User: The target is a CRM domain-containing protein from Thermoprotei.

Target sequence: MSSEKEFRRKLERRDVNRIMSTEKAVIRIGVKGLTEGLLNEIKRQLNARGVIKIRVLKSVREKITEEDLKEFLRKINARIISRRGYVYLVAKT

Starting minibinder: SKEEIIKELEELIKIVEDIKKRKEFLKRAFKLLFKIPDSMHRLVLYLAYEIVRNNPTKENRKEVKKQLKPLKKQVEASQ

Co-folded model of the target and the binder:
Amino acid sequence: MSSEKEFRRKLERRDVNRIMSTEKAVIRIGVKGLTEGLLNEIKRQLNARGVIKIRVLKSVREKITEEDLKEFLRKINARIISRRGYVYLVAKT
Amino acid sequence: SKEEIIKELEELIKIVEDIKKRKEFLKRAFKLLFKIPDSMHRLVLYLAYEIVRNNPTKENRKEVKKQLKPLKKQVEASQ
């Protein structure tokens, strides 16, 4: 593995770590859950931003699993690229 | 500088769909990663770079173009 490849991996990790620790979530998933309206808003935000943070609020943490969110996001060709607790970093596939 | 980043993003947008310029795109995009100070902007460019590097289909190159345009706008709007 070249030093250039290792450098790219370190840069990605540093950026993700900083984003997850410092950026505010663009989307919050609350009591209404995984609705069509939410999916459309996520799609809009992804088209505008490329990468977004999504927070699952305390009120619904027990109801919405990571797998539920993965299936929901697949409908708009999006995927989870990082998770820290109940905060997810999401991009298009 | 911000202006230099914007100009380079414009050039990347112009060439991304041209498969004959894939190596030029990759070289310029990689260098640009070191000039962007914002972690979110840099991650967006990195993900675009990786798609063109690993799977540069016609459809993927079109999608990367669609991602680079709003990235340029976000850089323009930043501090």
């Amino acid at each position: 593995m070249s030093s250039e490849k290792e450098f790219r991996r370190k840069l990605e990790r540093r950026d993700v770590n900083r984003i997850m620790s410092t950026e505010k979530a663009v989307i919050r998933i609350g009591v209404k859950g995984l609705t069509e309206g939410l999916l459309n808003e996520i799609k809009r935000q992804l088209n505008a931003r490329g990468v977004i943070k999504i927070r699952v609020l305390k009120s619904v943490r027990e109801k919405i699993t990571e797998e539920d969110l993965k299936e929901f996001l697949r409908k708009i060709n999006a995927r989870i690229i990082s998770r820290r607790g109940y905060v997810y970093l999401v991009a298009k596939t | 500088s911000k202006e230099e980043i914007i100009k380079e993003l414009e050039e990347l947008i112009k060439i991304v769909e041209d498969i004959k310029k894939r190596k030029e795109f990759l070289k310029r995009a990689f260098k640009l990663l070191f000039k962007i100070p914002d972690s979110m902007h840099r991650l967006v460019l990195y993900l675009a770079y990786e798609i063109v590097r690993n799977n540069p289909t016609k459809e993927n190159r079109k999608e990367v173009k669609k991602q680079l345009k709003p990235l340029k706008k976000q850089v323009e709007a930043s501090q």

Expert: All structures and binding outcomes here are predicted, not measured.

User: What is the net effect of the binder mutations Met40Gln and Leu47Gln?

Expert: A predicted loss in binding. Met40 rests against target Ile19, Glu23 and Val51, whereas Gln40 hydrogen-bonds to the target backbone at Arg49 and Val51. Leu47 only grazes the target, while Gln47 bonds to its Glu12 and Arg79. Binder Tyr46 loses its own bond to Glu12. The new polar contacts may not repay the lost packing and the cost of shedding water.

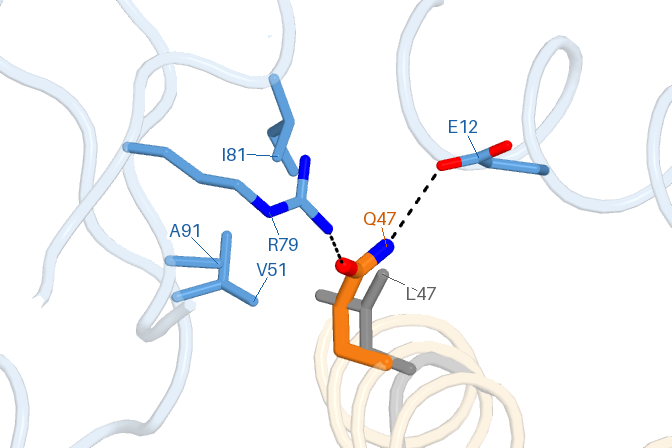
Leu47Gln near target Glu12, Arg79, Ile81 and Ala91, with the old side chain gray, the new one orange and target residues blue. Dashes in these pictures mark polar contacts in a single prediction; the text follows the consensus of the predictions, so the two can differ.

User: Is Ser39Glu with Leu47Thr deleterious?

Expert: Yes, predicted binding falls. Glu39 keeps serine's packing but loses its hydrogen bond to target Asp15, and the two acids plausibly repel. Thr47 makes as little contact as leucine, and binder Tyr46 again loses its bond to target Glu12. Either mutation could be responsible.

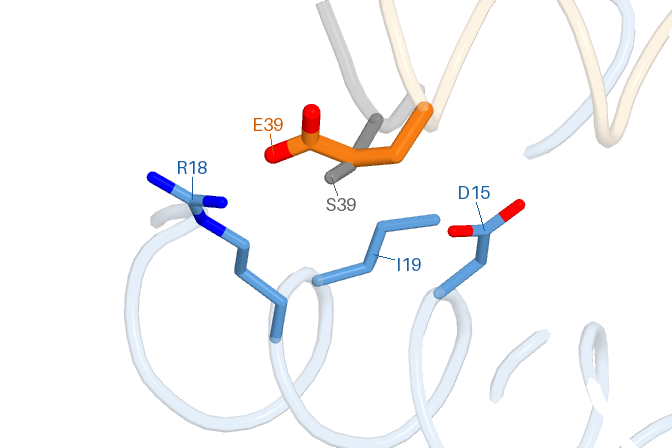
Ser39Glu beside target Asp15, Arg18 and Ile19.

User: Consider Phe34Leu with Leu43Tyr. Does it raise, lower or preserve binding?

Expert: It lowers predicted binding sharply. In the parent sequence, Phe34 meets target Phe7, and Leu43, on helix 3, sits against target Val16, Ile19 and Val51. Tyrosine may be too large and polar for that hydrophobic patch, but the mutant has no reliable placement to confirm this.

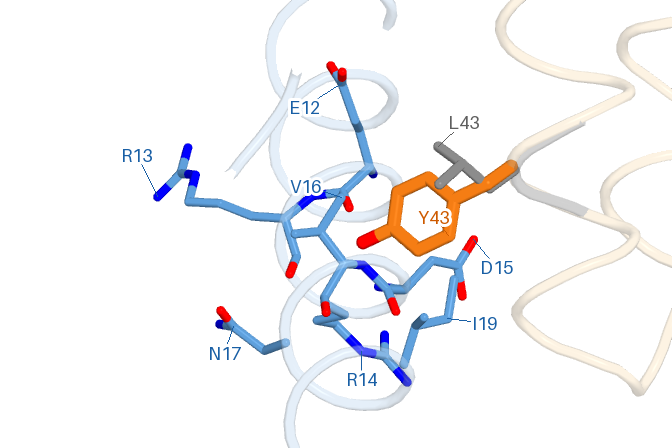
Leu43Tyr overlaid on the parent pose, near target Asp15, Val16 and Ile19.

User: Is the Phe34Pro, Tyr46Lys mutant worth pursuing?

Expert: No, it is expected to bind far worse, and its docking is uncertain. Proline removes the ring that meets target Phe7 and may distort binder helix 2. Lysine replaces a ring lying against target Arg8 and Glu12, possibly bringing positive charge too near the arginine.

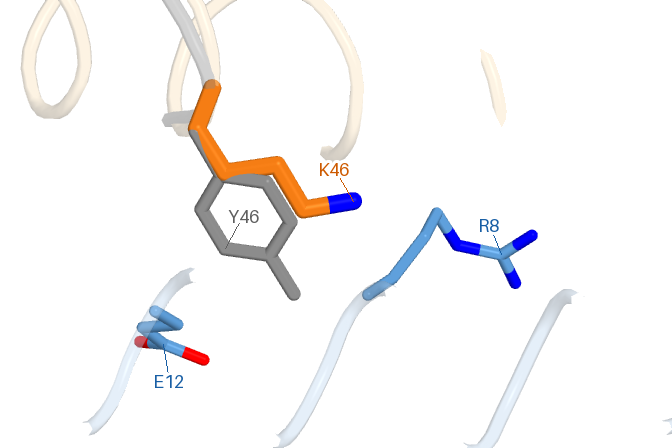
Tyr46Lys overlaid on the parent pose, with target Arg8 and Glu12.

User: Tighter or looser after Ser39Pro and Leu43Ile?

Expert: Looser, by prediction. Proline lacks the hydroxyl to bond with target Asp15. Ile43 touches target Asp15 and Val51 but leaves Val16 and Ile19, and binder Tyr46 loses its bond to target Glu12. Both polar and hydrophobic losses may contribute.

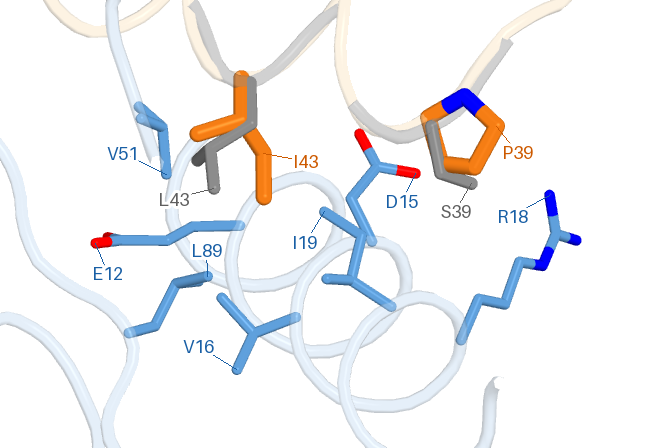
Ser39Pro and Leu43Ile among target Asp15, Val16, Ile19 and Val51.

User: What is the net effect of Ser39Glu with Pro70Leu?

Expert: A large predicted loss, with no dependable bound arrangement. Glu39 may again repel target Asp15, while replacing Pro70 on helix 4 could disturb its contact with target Ala48.

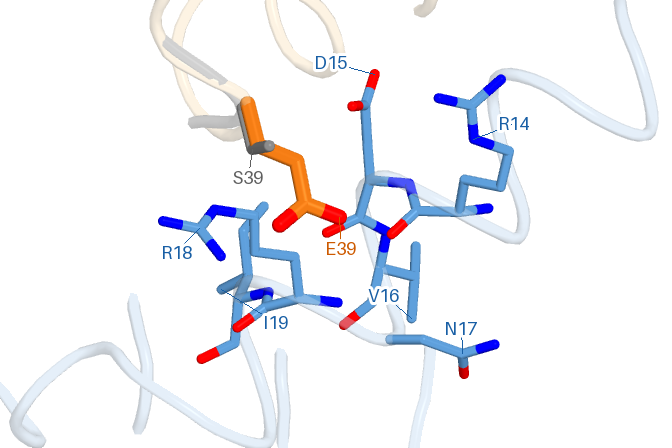
Ser39Glu overlaid on the parent pose, near target Asp15, Arg18 and Ile19.

User: Is Ser39Gln with Arg42Lys deleterious?

Expert: Yes, severely so in the prediction, which leaves the docking unresolved. Both original residues hold target Asp15, Ser39 by a hydrogen bond and Arg42 by a salt bridge. The replacements preserve polarity and charge, suggesting that reach and geometry matter here.

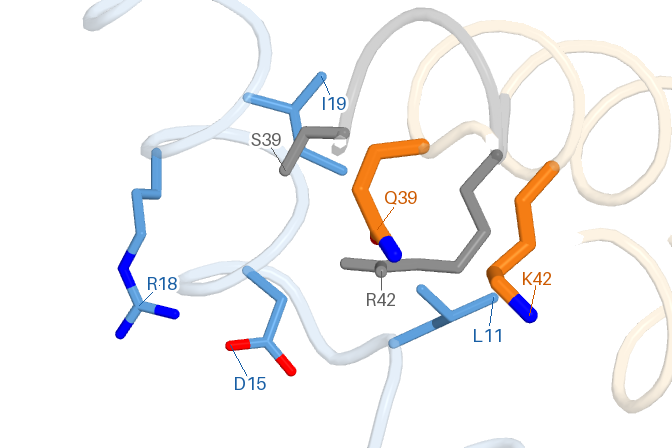
Ser39Gln and Arg42Lys with target Leu11, Asp15, Arg18 and Ile19.

User: Consider Asp38Ser with Leu45Phe. Does binding rise, fall or hold?

Expert: Predicted binding rises, and this mutant becomes the parent sequence. Asp38, in a binder loop, lies near target Glu23, so neutral serine plausibly relieves repulsion. Neither Ser38 nor either residue at 45 touches the target consistently, though binder Arg53 gains packing against target Arg8. The two mutations' contributions cannot be separated.

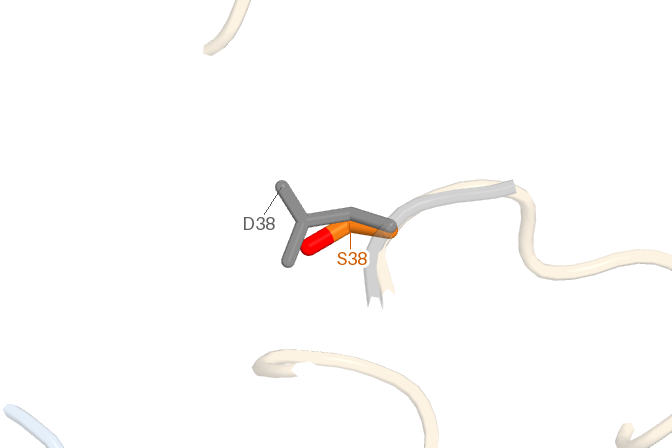
Asp38Ser, with no target residue close enough to be drawn.

User: Is Val44Asp worth pursuing?

Expert: No, modelled binding is far worse, with no trustworthy pose. Val44, on helix 3, nestles against target Gly50 and Val51. Aspartate would probably bury a charge there without a partner.

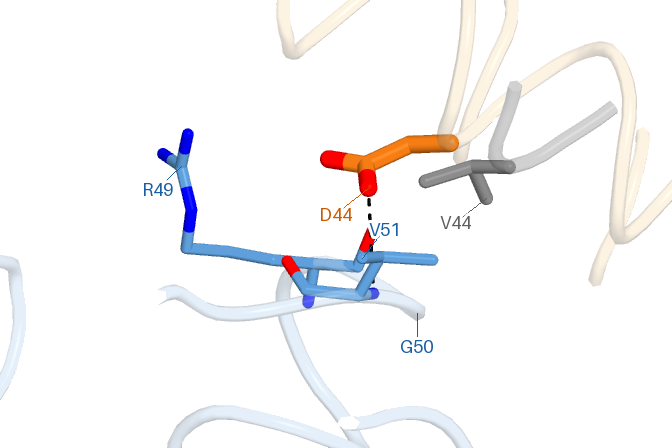
Val44Asp beside target Arg49, Gly50 and Val51.

User: Tighter or looser after Met40Glu and Leu43Phe?

Expert: Much looser by prediction, and no convincing complex emerges. Met40 and Leu43 both cover target Ile19 and Val51. Glutamate would bring charge to this patch, close to target Glu23, and phenylalanine may crowd it.

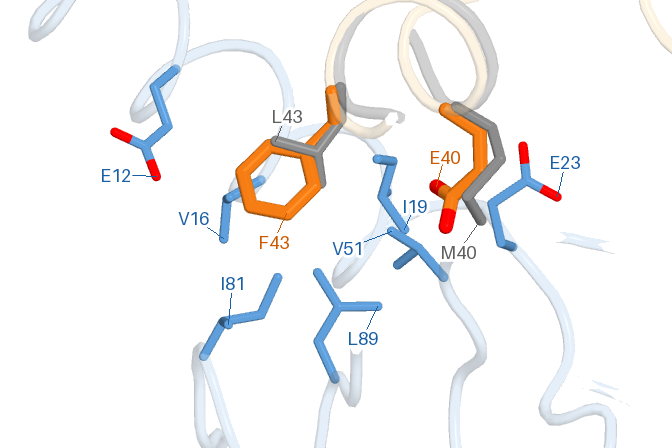
Met40Glu and Leu43Phe overlaid on the parent pose, with target Val16, Ile19, Glu23 and Val51.

User: What is the net effect of Leu43Ile with Leu47Val?

Expert: A loss in computed binding. This time Ile43 keeps leucine's partners and adds target Leu11 and Asp15, while Val47 settles against target Ala91. Packing grows around target Phe7, but binder Phe30, Ser39 and Arg42 lose contact with target Arg8, Arg18 and Leu11, respectively. These exchanges do not clearly explain the loss, although both new residues are beta-branched and generally suit helices less well than leucine.

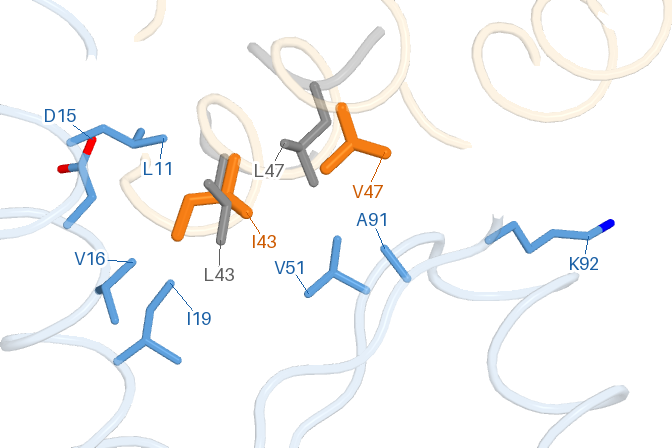
Leu43Ile and Leu47Val among target Val16, Ile19, Val51 and Ala91.

User: Is Leu47Met deleterious?

Expert: Yes, expected binding is weaker. Methionine lies against target Ile81 and Ala91, which leucine only brushes, so the contacts do not account for the result.

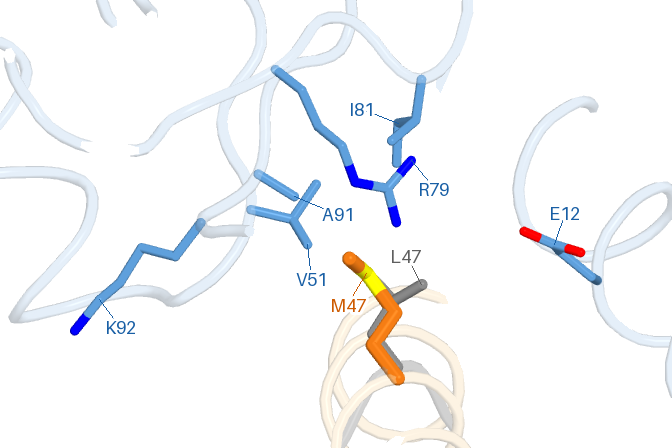
Leu47Met near target Val51, Arg79, Ile81 and Ala91.

User: Consider Ile51Lys. Does it raise, lower or preserve binding?

Expert: It raises predicted binding and joins the parent sequence. Ile51, on helix 3, has no lasting target contact, whereas lysine hydrogen-bonds to the backbone of target Thr93. Its longer reach and terminal amine probably explain the gain.

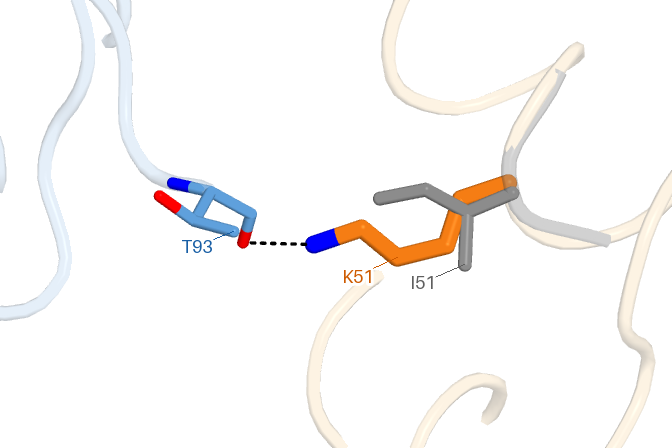
Ile51Lys with target Thr93.

User: Is the Leu47Asn, Tyr49Phe mutant worth pursuing?

Expert: No, it is predicted to bind far worse. Asn47 trades leucine's glancing contacts for a hydrogen bond to target Arg79, Phe49 keeps tyrosine's packing against target Arg8, and binder Tyr46 loses its bond to target Glu12. A polar group at 47 may be costly to shield from water, but the size of the loss is unexplained.

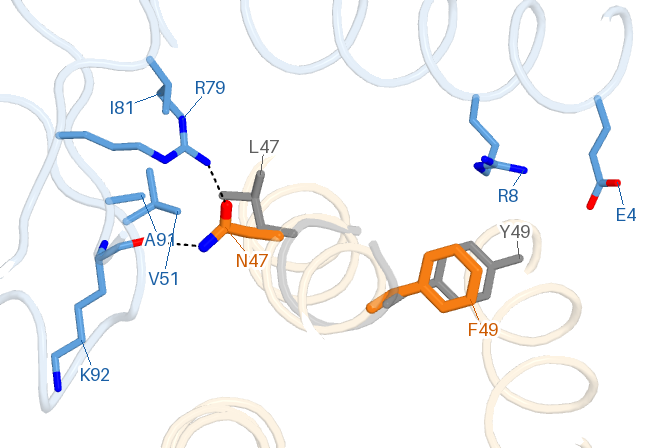
Leu47Asn and Tyr49Phe with target Glu4, Arg8, Arg79 and Ile81.

User: Tighter or looser after Phe30Tyr and Glu63Met?

Expert: Neither, really: predicted binding is about the same, and the parent sequence stays. Phe30's packing against target Glu4 and Arg8 gives way to faint contacts, and Met63, on helix 4, loses glutamate's salt bridge to target Lys92. Those interactions may contribute little, or something unseen offsets their loss.

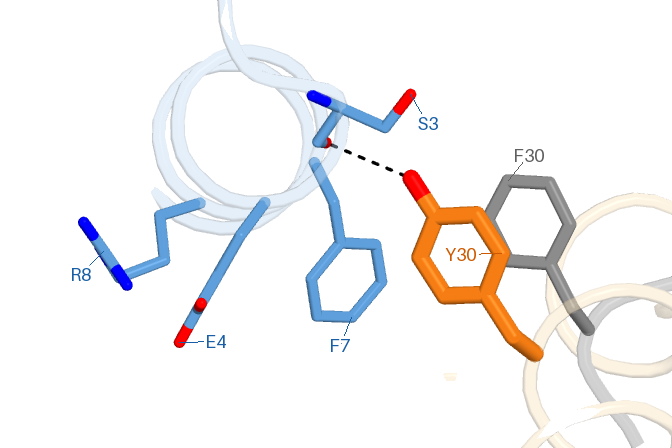
Phe30Tyr near target Glu4, Phe7 and Arg8.

User: What is the net effect of Phe30Leu with Tyr46Asn?

Expert: A predicted gain, and both mutations are kept. Leu30, on helix 2, retains the packing against target Glu4 and Arg8. Asn46 gives up tyrosine's packing and its bond to target Glu12, bonding instead to the backbone of target Arg8.

Binder Tyr49 now hydrogen-bonds to target Glu4, binder Arg53 swaps packing against Arg8 for a salt bridge with Glu4, and binder Leu43 reaches target Glu12. The smaller side chains may let their neighbors fit better, though neither can be credited alone. The Tyr46 bond lost in several earlier mutants thus appears dispensable, at least here.

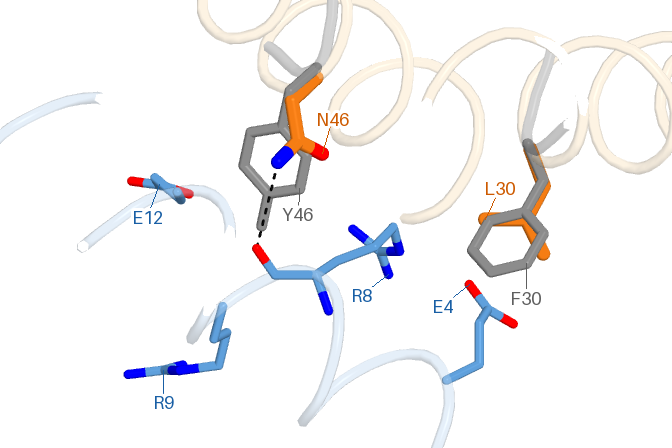
Phe30Leu and Tyr46Asn with target Glu4, Arg8, Arg9 and Glu12.

User: Which design is best overall?

Expert: The one carrying Phe30Leu, Asp38Ser, Leu45Phe, Tyr46Asn and Ile51Lys. It is predicted to bind far better than the start, with a confidently modelled interface.

Final sequence: SKEEIIKELEELIKIVEDIKKRKEFLKRALKLLFKIPSSMHRLVFNLAYEKVRNNPTKENRKEVKKQLKPLKKQVEASQ

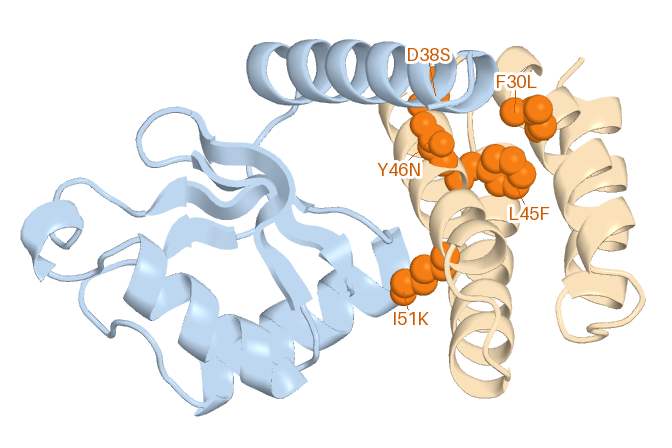
The final complex, with the target pale blue, the binder pale orange and side chains that differ from the start as orange spheres.

User: What does this target want from a binder?

Expert: The predictions favor an interface centered on binder helix 3. Its nonpolar Met40, Leu43 and Val44 cover the target patch formed by Val16, Ile19, Gly50 and Val51, while its small, polar Ser39 and positive Arg42 hold target Asp15. From helix 2, aromatic Phe34 meets target Phe7, and Leu30 lies against target Glu4 and Arg8.

Around that core, they favor well-placed polar groups: binder Lys51 and Asn46 bonding to the target backbone, binder Tyr49 and Arg53 engaging target Glu4, and binder Glu50 pairing with target Arg8. A neutral residue at binder position 38 probably helps too.

They disfavor aspartate at binder position 44 and methionine at 47, and every other mutant replacing Leu47 also fares worse, even with added contacts. Replacing binder Phe34, Ser39, Met40, Arg42, Leu43 or Pro70 looks risky as well, although that evidence comes entirely from paired mutations.